Mutating a minibinder against a bacterial GNAT family N-acetyltransferase

The starting design was a 71-residue minibinder with three helices, modelled against a bacterial GNAT family N-acetyltransferase. All structures and effects described here came from computation, and none was measured in an experiment.

Target: MSELIREANSEDYADVIRVWEASVRATHHFLDPEDITFYKSIIPEALPQVKLFIYESEGHTAGFMGISGNTLDMLFIDPDHRRKGIGSKLFQYAQSTFGISKVDVNEQNQQAVDFYLKTGFVQTGRRATDDFGKTYPILEMTLGTKQ

Starting design: QPKRPEWLTDELFEKVKEKAKPFIKRRLKRLRREGKLKVDDEEFERLLRFFYPNIEFIVLSLINKFQLNQI

The predicted pose of the binder on its target:
Amino acid sequence: MSELIREANSEDYADVIRVWEASVRATHHFLDPEDITFYKSIIPEALPQVKLFIYESEGHTAGFMGISGNTLDMLFIDPDHRRKGIGSKLFQYAQSTFGISKVDVNEQNQQAVDFYLKTGFVQTGRRATDDFGKTYPILEMTLGTKQ
Amino acid sequence: QPKRPEWLTDELFEKVKEKAKPFIKRRLKRLRREGKLKVDDEEFERLLRFFYPNIEFIVLSLINKFQLNQI
């Protein structure tokens, strides 16, 4: 039966963190595992700072997003629920409700890059972050003008 | 130039900076063991003294390295 997007509460945080970790480990192989551990240590502190929405599928958290102001800060899909349009539905909700028009995305996360390109974003910039001799390029993407 | 996301409030930034210090030290120790950082003990302590005053830039770089709005 039910698929829905709803605002999360603190009782959802454990599931959100589980989905976050599963998604990152499945899609961010370019990251050092120690880095993921560091990010995992800060995610619980970040969740209360954003407006958090979950996509519920048959009573399970299948994805989530975090928004602050007009910025999409977080968007992650449970790997077990991919290719079902959940990311698109979450993003469309964010776009229609909060007017999201800019995203930054790891160039090395090709799945995310492909998603934003399909959604109508175009690259408008590029920057790099260095970490002990490795470069992590970030694509700056802006929603294109529609007709 | 690393961006500071809106979710990273001043209060949270102070907490993240303190968590980042032991993480940076662990990273440098690992790189030294792997032969990717060729420093003696005195040089290692100098690097820590350099990194800790620059901790804000380093934390922002770490956060920017991983974009949280990924699919």
């Amino acid at each position: 039966m039910s698929e829905l997007i709803r605002e999360a509460n603190s009782e959802d945080y454990a599931d959100v963190i589980r989905v976050w970790e599963a998604s990152v480990r499945a899609t961010h192989h370019f990251l050092d595992p120690e880095d993921i551990t560091f990010y995992k240590s800060i995610i619980p502190e970040a969740l209360p700072q954003v407006k958090l929405f979950i996509y519920e599928s048959e009573g399970h958290t299948a994805g989530f997003m975090g928004i602050s102001g007009n910025t999409l800060d977080m968007l992650f899909i449970d790997p077990d629920h991919r290719r079902k349009g959940i990311g698109s539905k979450l993003f469309q909700y964010a776009q229609s409700t909060f007017g999201i028009s800019k995203v930054d995305v790891n160039e090395q996360n090709q799945q995310a890059v492909d998603f934003y390109l399909k959604t109508g974003f175009v690259q408008t910039g590029r920057r790099a972050t260095d970490d002990f001799g490795k470069t992590y390029p970030i694509l700056e993407m802006t929603l294109g003008t529609k007709q | 130039q690393p961006k500071r996301p809106e979710w990273l409030t001043d209060e949270l930034f102070e907490k993240v900076k303190e968590k980042a210090k032991p993480f940076i030290k662990r990273r440098l120790k690992r790189l030294r063991r792997e032969g990717k950082l060729k420093v003696d003990d005195e040089e290692f302590e100098r690097l820590l003294r350099f990194f800790y005053p620059n901790i804000e830039f380093i934390v922002l770089s770490l956060i920017n390295k991983f974009q949280l709005n990924q699919i």

The binder's first helix lay along the target helix running from Glu34 to Ala46, placing basic side chains near its acidic ones and nonpolar side chains against Phe38 and Ile42. Just before that helix, binder Trp7 rested on target Ala46, Val50 and Asp73. The third helix led into a tail, residues 66 to 71, that ran beside the target strand carrying Leu75 and hydrogen-bonded to its backbone.

Below, mutated residues are the binder's and their partners are the target's unless marked otherwise. Each mutant was compared with the working design, meaning the best one so far.

Mutant 1 combined E6P and I71P. Glu6 had only grazed Ser68, Gly69 and Thr71, while Ile71, at the tail's tip, lay against Leu75 and Phe115. The calculation favored the pair, which became the working design. Pro6 settled onto Ser68 and Thr71. Pro71 kept the isoleucine's partners, added Ala112 and Tyr116, and made a backbone hydrogen bond to Gln111. Compact, rigid rings may suit both loops, though the credit could not be divided.

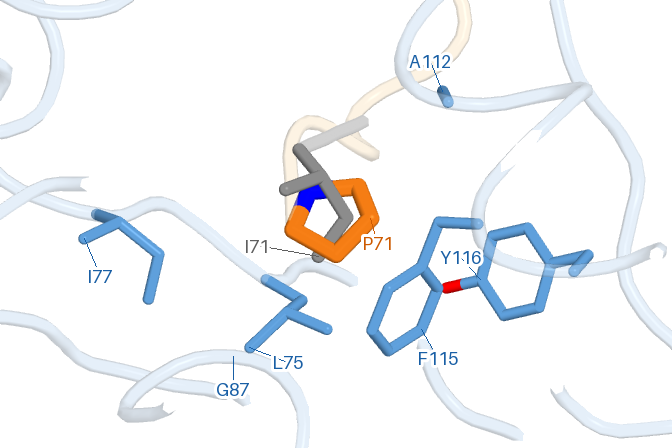
I71P beside target Leu75, Ala112, Phe115 and Tyr116, with the old side chain gray, the new one orange and target residues blue. Each close-up shows one of several predicted models, with close polar atoms joined by dashes; the text counts only contacts that most of the models share.

Mutant 2 carried V16E and Q70M. Val16, in the first helix, touched Ile42. Gln70, in the tail, hydrogen-bonded to Thr27, Asn109 and Gln111 and sat against His28 and Phe76. The mutant was far less likely to bind, by the model, which could not place it reliably. Either a charge on a nonpolar patch or the loss of the amide's hydrogen bonds could have been responsible.

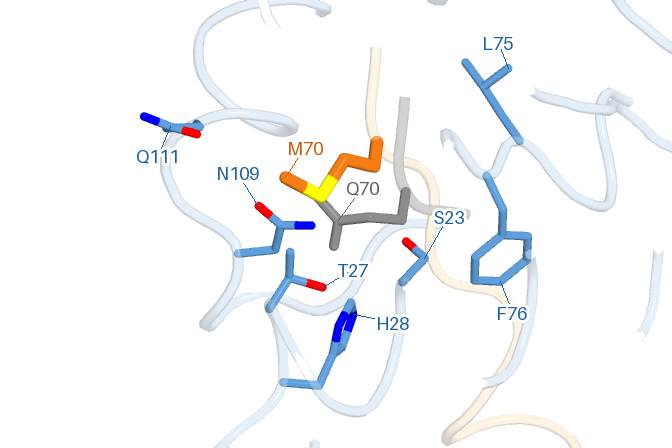
Q70M among target Thr27, His28, Asn109 and Gln111.

Mutant 3 introduced I24N and R26M into the first helix, where Ile24 had brushed Phe132 and Arg26 had brushed Glu34. The pair was predicted to be severely damaging, and no dependable complex emerged. Such faint contacts did not explain this; perhaps Ile24 supported the binder's own fold.

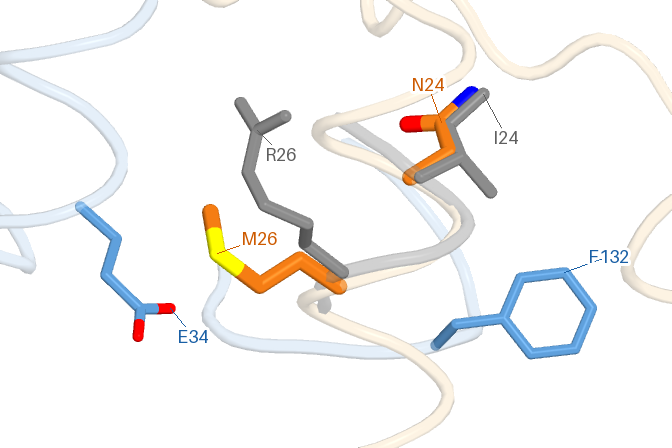
R26M and I24N near target Glu34 and Phe132.

Mutant 4 paired K15E with R27K, also in the first helix. Lys15 formed a salt bridge with Glu45, while Arg27 bridged to Glu34, Asp35 and Asp131 and leaned on Phe132. The changes were predicted to be tolerated, without a gain, so were not kept. Glu15 now faced Glu45's like charge, and Lys27 held only Asp35 and Asp131. The lost interactions were apparently dispensable, or offset by small shifts elsewhere.

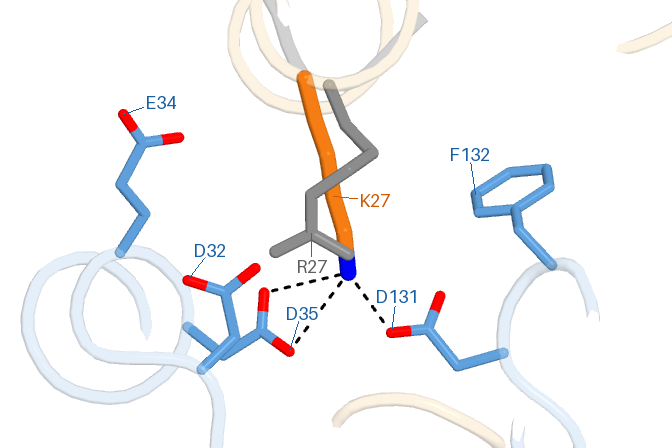
R27K with target Glu34, Asp35, Asp131 and Phe132.

Mutant 5 made L12N and V16W, at first-helix positions that had rested on Glu45 and Ile42, respectively. The calculation strongly disfavored it. Asn12 hydrogen-bonded to the backbone of Glu45, and Trp16 spread over Ile42, Glu45 and Ala46, hydrogen-bonding to Glu45 too. However, binder Pro6 lost its packing and Lys15 its salt bridge, suggesting that the bulky indole had displaced this end of the binder.

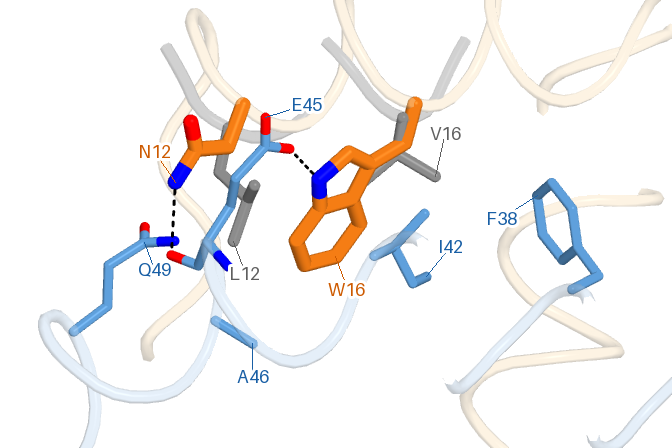
V16W and L12N beside target Ile42, Glu45 and Ala46.

Mutant 6 joined V16E to Q67R. Val16 sat on Ile42, and the tail's Gln67 lay across Asp104, Val105, Asn106 and Ile138, its backbone bonded to Asn106. This was predicted to diminish binding sharply. Arg67 traded that fit for salt bridges to Asp73 and Asp104, close to the positive Arg127. Glu16 still touched Ile42 but neared the negative Glu45. Either repulsion, or the lost packing, might have outweighed the new bridges.

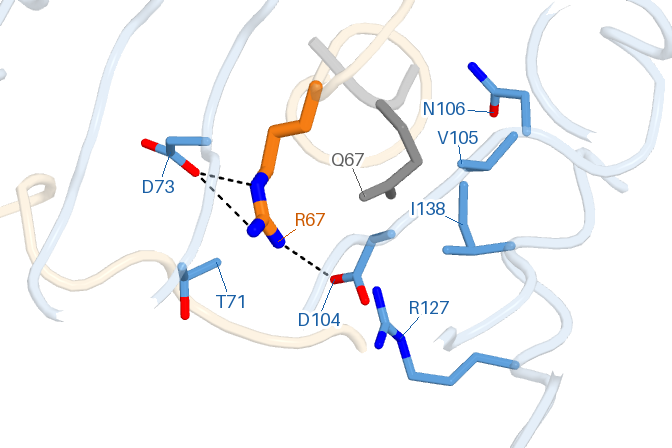
Q67R among target Asp73, Asp104, Asn106 and Arg127.

Mutant 7 used L12N and V16S, replacing the leucine against Glu45 and the valine against Ile42. By the model, it was less likely to bind. Asn12 stayed on Glu45 and hydrogen-bonded to its backbone, but Ser16 hardly reached Phe38 or Ile42. With the same Asn12, serine cost less than tryptophan had, so an underfilled site was perhaps easier to accommodate than a crowded one.

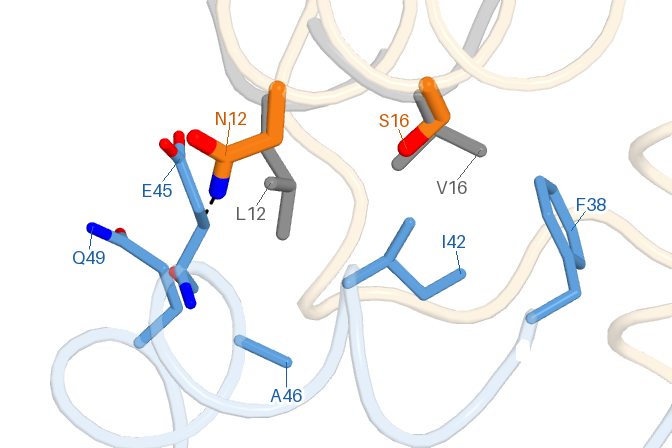
L12N and V16S facing target Phe38, Ile42 and Glu45.

Mutant 8 contained L12M and F23Y. Leu12 touched Glu45, and Phe23, farther along the first helix, lay against Glu34, Asp35 and Phe38. The combination was heavily disfavored by the calculation. Met12 extended to Ala46, while Tyr23 hydrogen-bonded to Asp35 and left Glu34, as did binder Arg27. The hydroxyl may have disturbed this charged cluster, although the methionine could also have contributed.

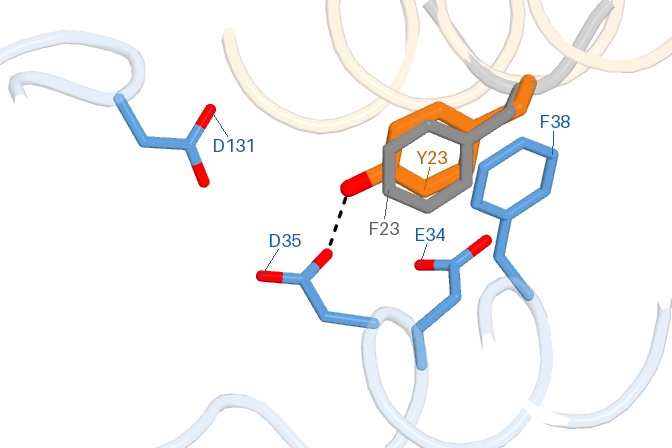
F23Y next to target Glu34, Asp35 and Phe38.

Mutant 9 put S61T and K65R in the third helix. Ser61's backbone hydrogen-bonded to Thr129. Lys65 lay against Leu31 and Tyr136, with salt bridges to Asp35 and Asp131 and a backbone bond to Asn106. The prediction was for diminished binding. Thr61 merely touched Thr129, and Arg65 kept the bridges and hydrogen-bonded to Tyr136 but lost Asn106. The larger side chains may have nudged the backbone away from its partners.

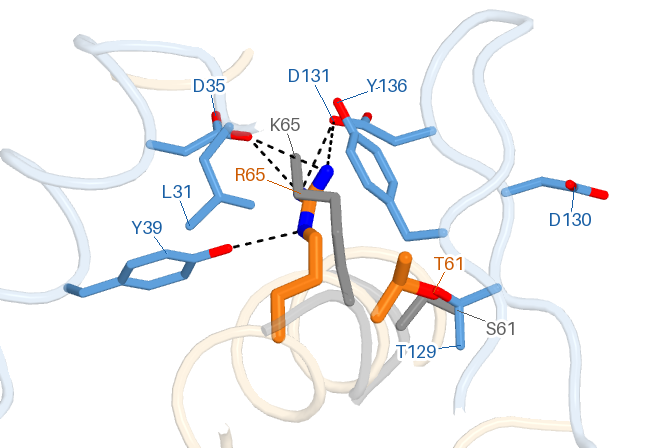
K65R and S61T with target Asp35, Thr129, Asp131 and Tyr136.

Mutant 10 was L68A alone. This tail leucine contacted Ile43, Met74 and Phe76 and paired with Leu75 backbone to backbone. The mutation was predicted to be tolerated, though with no advantage, and the working design stayed. Ala68 retained only Met74. Why so much lost contact mattered so little was unclear, though binder Trp7 and Ile63 picked up some packing.

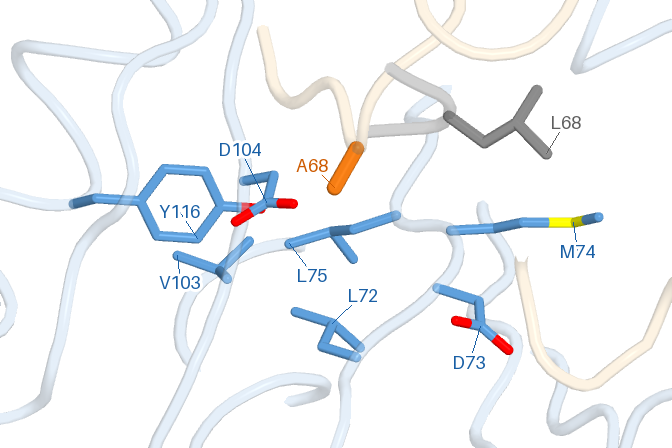
L68A near target Asp73, Met74 and Leu75.

Mutant 11 combined W7V and N64Y. Trp7 covered Ala46, Val50 and Asp73, while Asn64, in the third helix, hydrogen-bonded to Arg127 and touched Thr129. The model judged it much less likely to bind and gave no trustworthy placement. Shrinking the tryptophan may have removed an anchor, or tyrosine may not have fitted the asparagine's space.

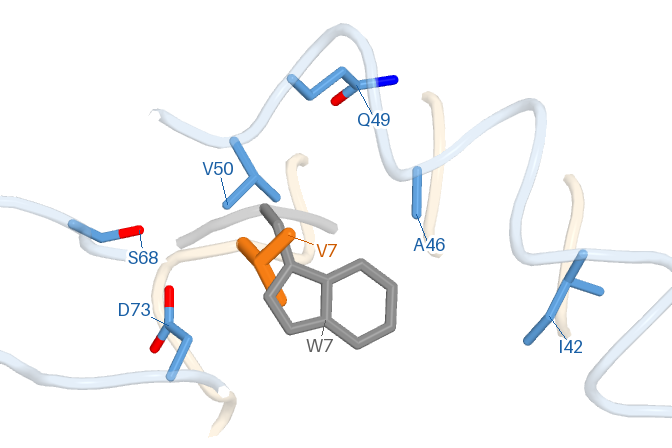
W7V beside target Ala46, Val50 and Asp73.

Mutant 12 carried F23L and I63M. Phe23 rested on Glu34, Asp35 and Phe38, whereas Ile63, in the third helix, scarcely met Tyr39. The calculation disfavored this pair. Leu23 no longer reached Asp35, and Met63 found Ile42, while neighboring binder Leu62 came off Phe38. Poorer coverage around Phe38 was a plausible cause, arising from either mutation.

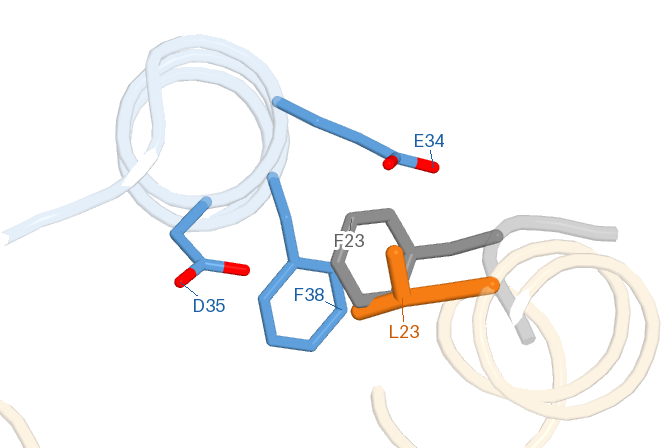
F23L against target Glu34, Asp35 and Phe38.

Mutant 13 had only F23Y, adding a hydroxyl to the ring on Glu34, Asp35 and Phe38. It was predicted to be damaging. Tyr23 kept that packing and hydrogen-bonded to Asp35, but binder Arg27 lost its bridge to Glu34. Mutant 4 had shed that bridge without apparent harm, so the cost may also have come from confining a hydroxyl that would otherwise bond to water.

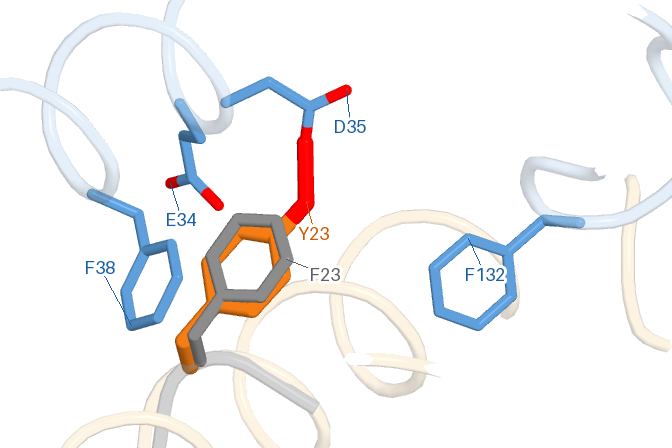
F23Y with target Glu34, Asp35, Phe38 and Phe132.

Mutant 14 made Q70N, shortening the tail amide that hydrogen-bonded to Thr27, Asn109 and Gln111 and whose backbone paired with Leu75 and Ile77. This was predicted to boost binding, and it became the working design, with both prolines retained. Asn70 gave up Gln111 and Ile77, kept Thr27, Asn109 and Leu75, and gained a hydrogen bond to Ser23. Binder Asn69 also bonded to the backbone of Asp104. The shorter amide probably seated the tail better in this polar pocket.

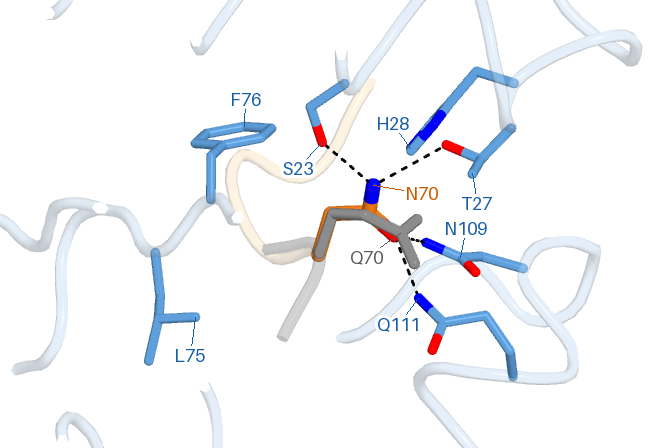
Q70N among target Ser23, Thr27, Asn109 and Gln111.

Mutant 15 brought F66M and P71L to the tail. Phe66 filled a pocket of Trp20, Val24, His28, Leu31, Tyr39 and Phe76, and Pro71 nestled against Leu75, Ala112, Phe115 and Tyr116. The result was less likely to bind, by the model. Met66 lost His28 and Phe76. Leu71 touched only Ile77 and Phe115 and lacked the backbone bond to Gln111. Either looser fit could have been the cause.

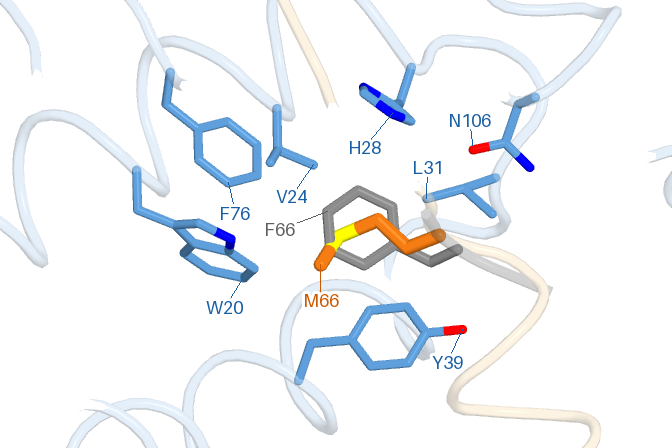
F66M in the pocket of target Trp20, Val24, His28, Tyr39 and Phe76.

Mutant 16 paired K19D with F23Y in the first helix. Lys19 hydrogen-bonded to the backbone of Ser41, and Phe23 lay on Glu34, Asp35 and Phe38. The two were predicted to be very damaging. Asp19 lost that bond and just skimmed Phe38, while Tyr23 again bonded to Asp35. A short acid seemed ill suited to this acidic helix, but its share could not be separated from the tyrosine's.

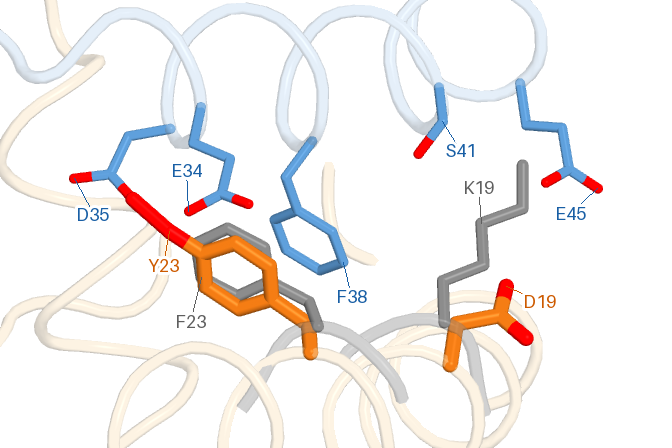
F23Y and K19D along target Glu34, Asp35, Phe38 and Ser41.

Mutant 17 combined T9S with F23Y. Thr9, in the loop before the first helix, made only glancing contact with Gln49, and Phe23 had its usual partners, Glu34, Asp35 and Phe38. It was disfavored by the calculation. Ser9 gained a hydrogen bond to Gln49 and Tyr23 one to Asp35, but binder Arg27 let go of Asp32 and Glu34. The tyrosine was the likelier liability, given mutant 13.

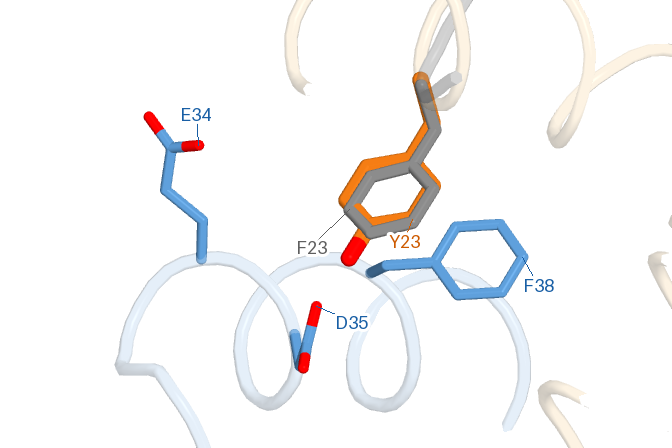
F23Y beside target Glu34, Asp35 and Phe38.

Mutant 18 was F66M by itself, in the pocket around Trp20, Tyr39 and Phe76. Predicted binding was essentially unchanged, and phenylalanine stayed. Met66 again missed His28 and Phe76 but held Trp20, Val24, Leu31 and Tyr39, so a flexible nonpolar chain seemed sufficient. This pointed to P71L as the main problem in mutant 15.

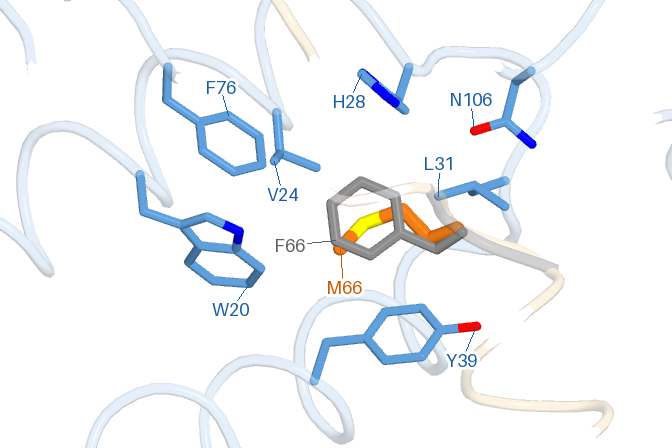
F66M surrounded by target Trp20, Val24, Leu31 and Tyr39.

Mutant 19 placed F23Y alone in the working design containing Asn70, again altering the ring against Glu34, Asp35 and Phe38. The model predicted greatly diminished binding. Tyr23 hydrogen-bonded to Asp35, while binder Arg27 lost Glu34 and binder Lys3 lost its salt bridge to Glu140. The hydroxyl again seemed unwelcome, though the contacts did not clearly explain the larger penalty than in mutant 13.

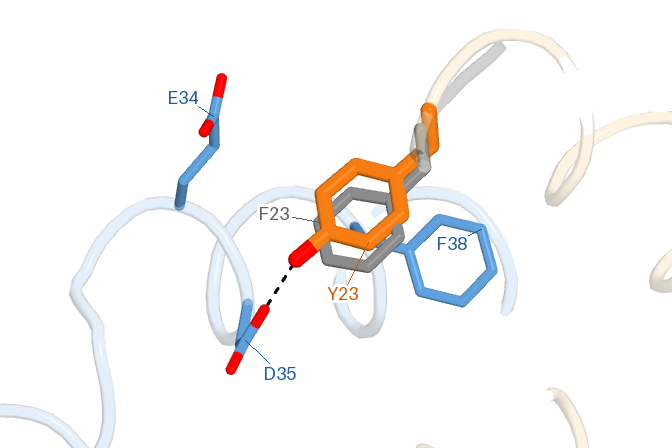
F23Y facing target Glu34, Asp35 and Phe38.

The best design overall was mutant 14, carrying E6P, I71P and Q70N. Its modelled interface was confident, and the calculation favored it strongly over the start.

Final design: QPKRPPWLTDELFEKVKEKAKPFIKRRLKRLRREGKLKVDDEEFERLLRFFYPNIEFIVLSLINKFQLNNP

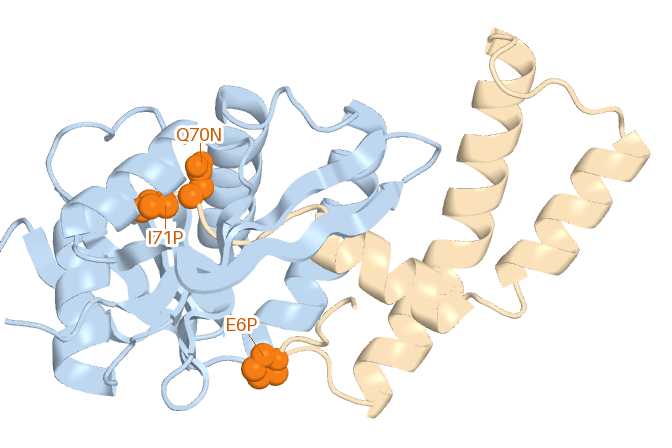
The whole final complex, with the target pale blue, the binder pale orange and the side chains changed from the start as orange spheres.

Against this target, the predictions favored a closely fitted tail: a short amide at binder position 70 for target Ser23, Thr27 and Asn109, and proline at 71 against Phe115 and Tyr116, introduced together with proline at 6. Position 66 accepted phenylalanine or methionine in its largely nonpolar pocket, and 68 tolerated alanine. Along the first helix, the model preferred phenylalanine at 23 against target Phe38 and a modest nonpolar residue at 16 against Ile42. Binder Trp7, Leu12, Lys19, Ile24, Asn64, Lys65 and Gln67 also looked worth keeping, although each was changed only alongside another mutation.

The clearest thing to avoid was tyrosine at 23, disfavored every time despite its added hydrogen bond. Leucine at 71 also looked harmful, and mutants with a charged, polar or bulky residue at 16 were all disfavored. New hydrogen bonds or salt bridges were no guarantee of better predicted binding.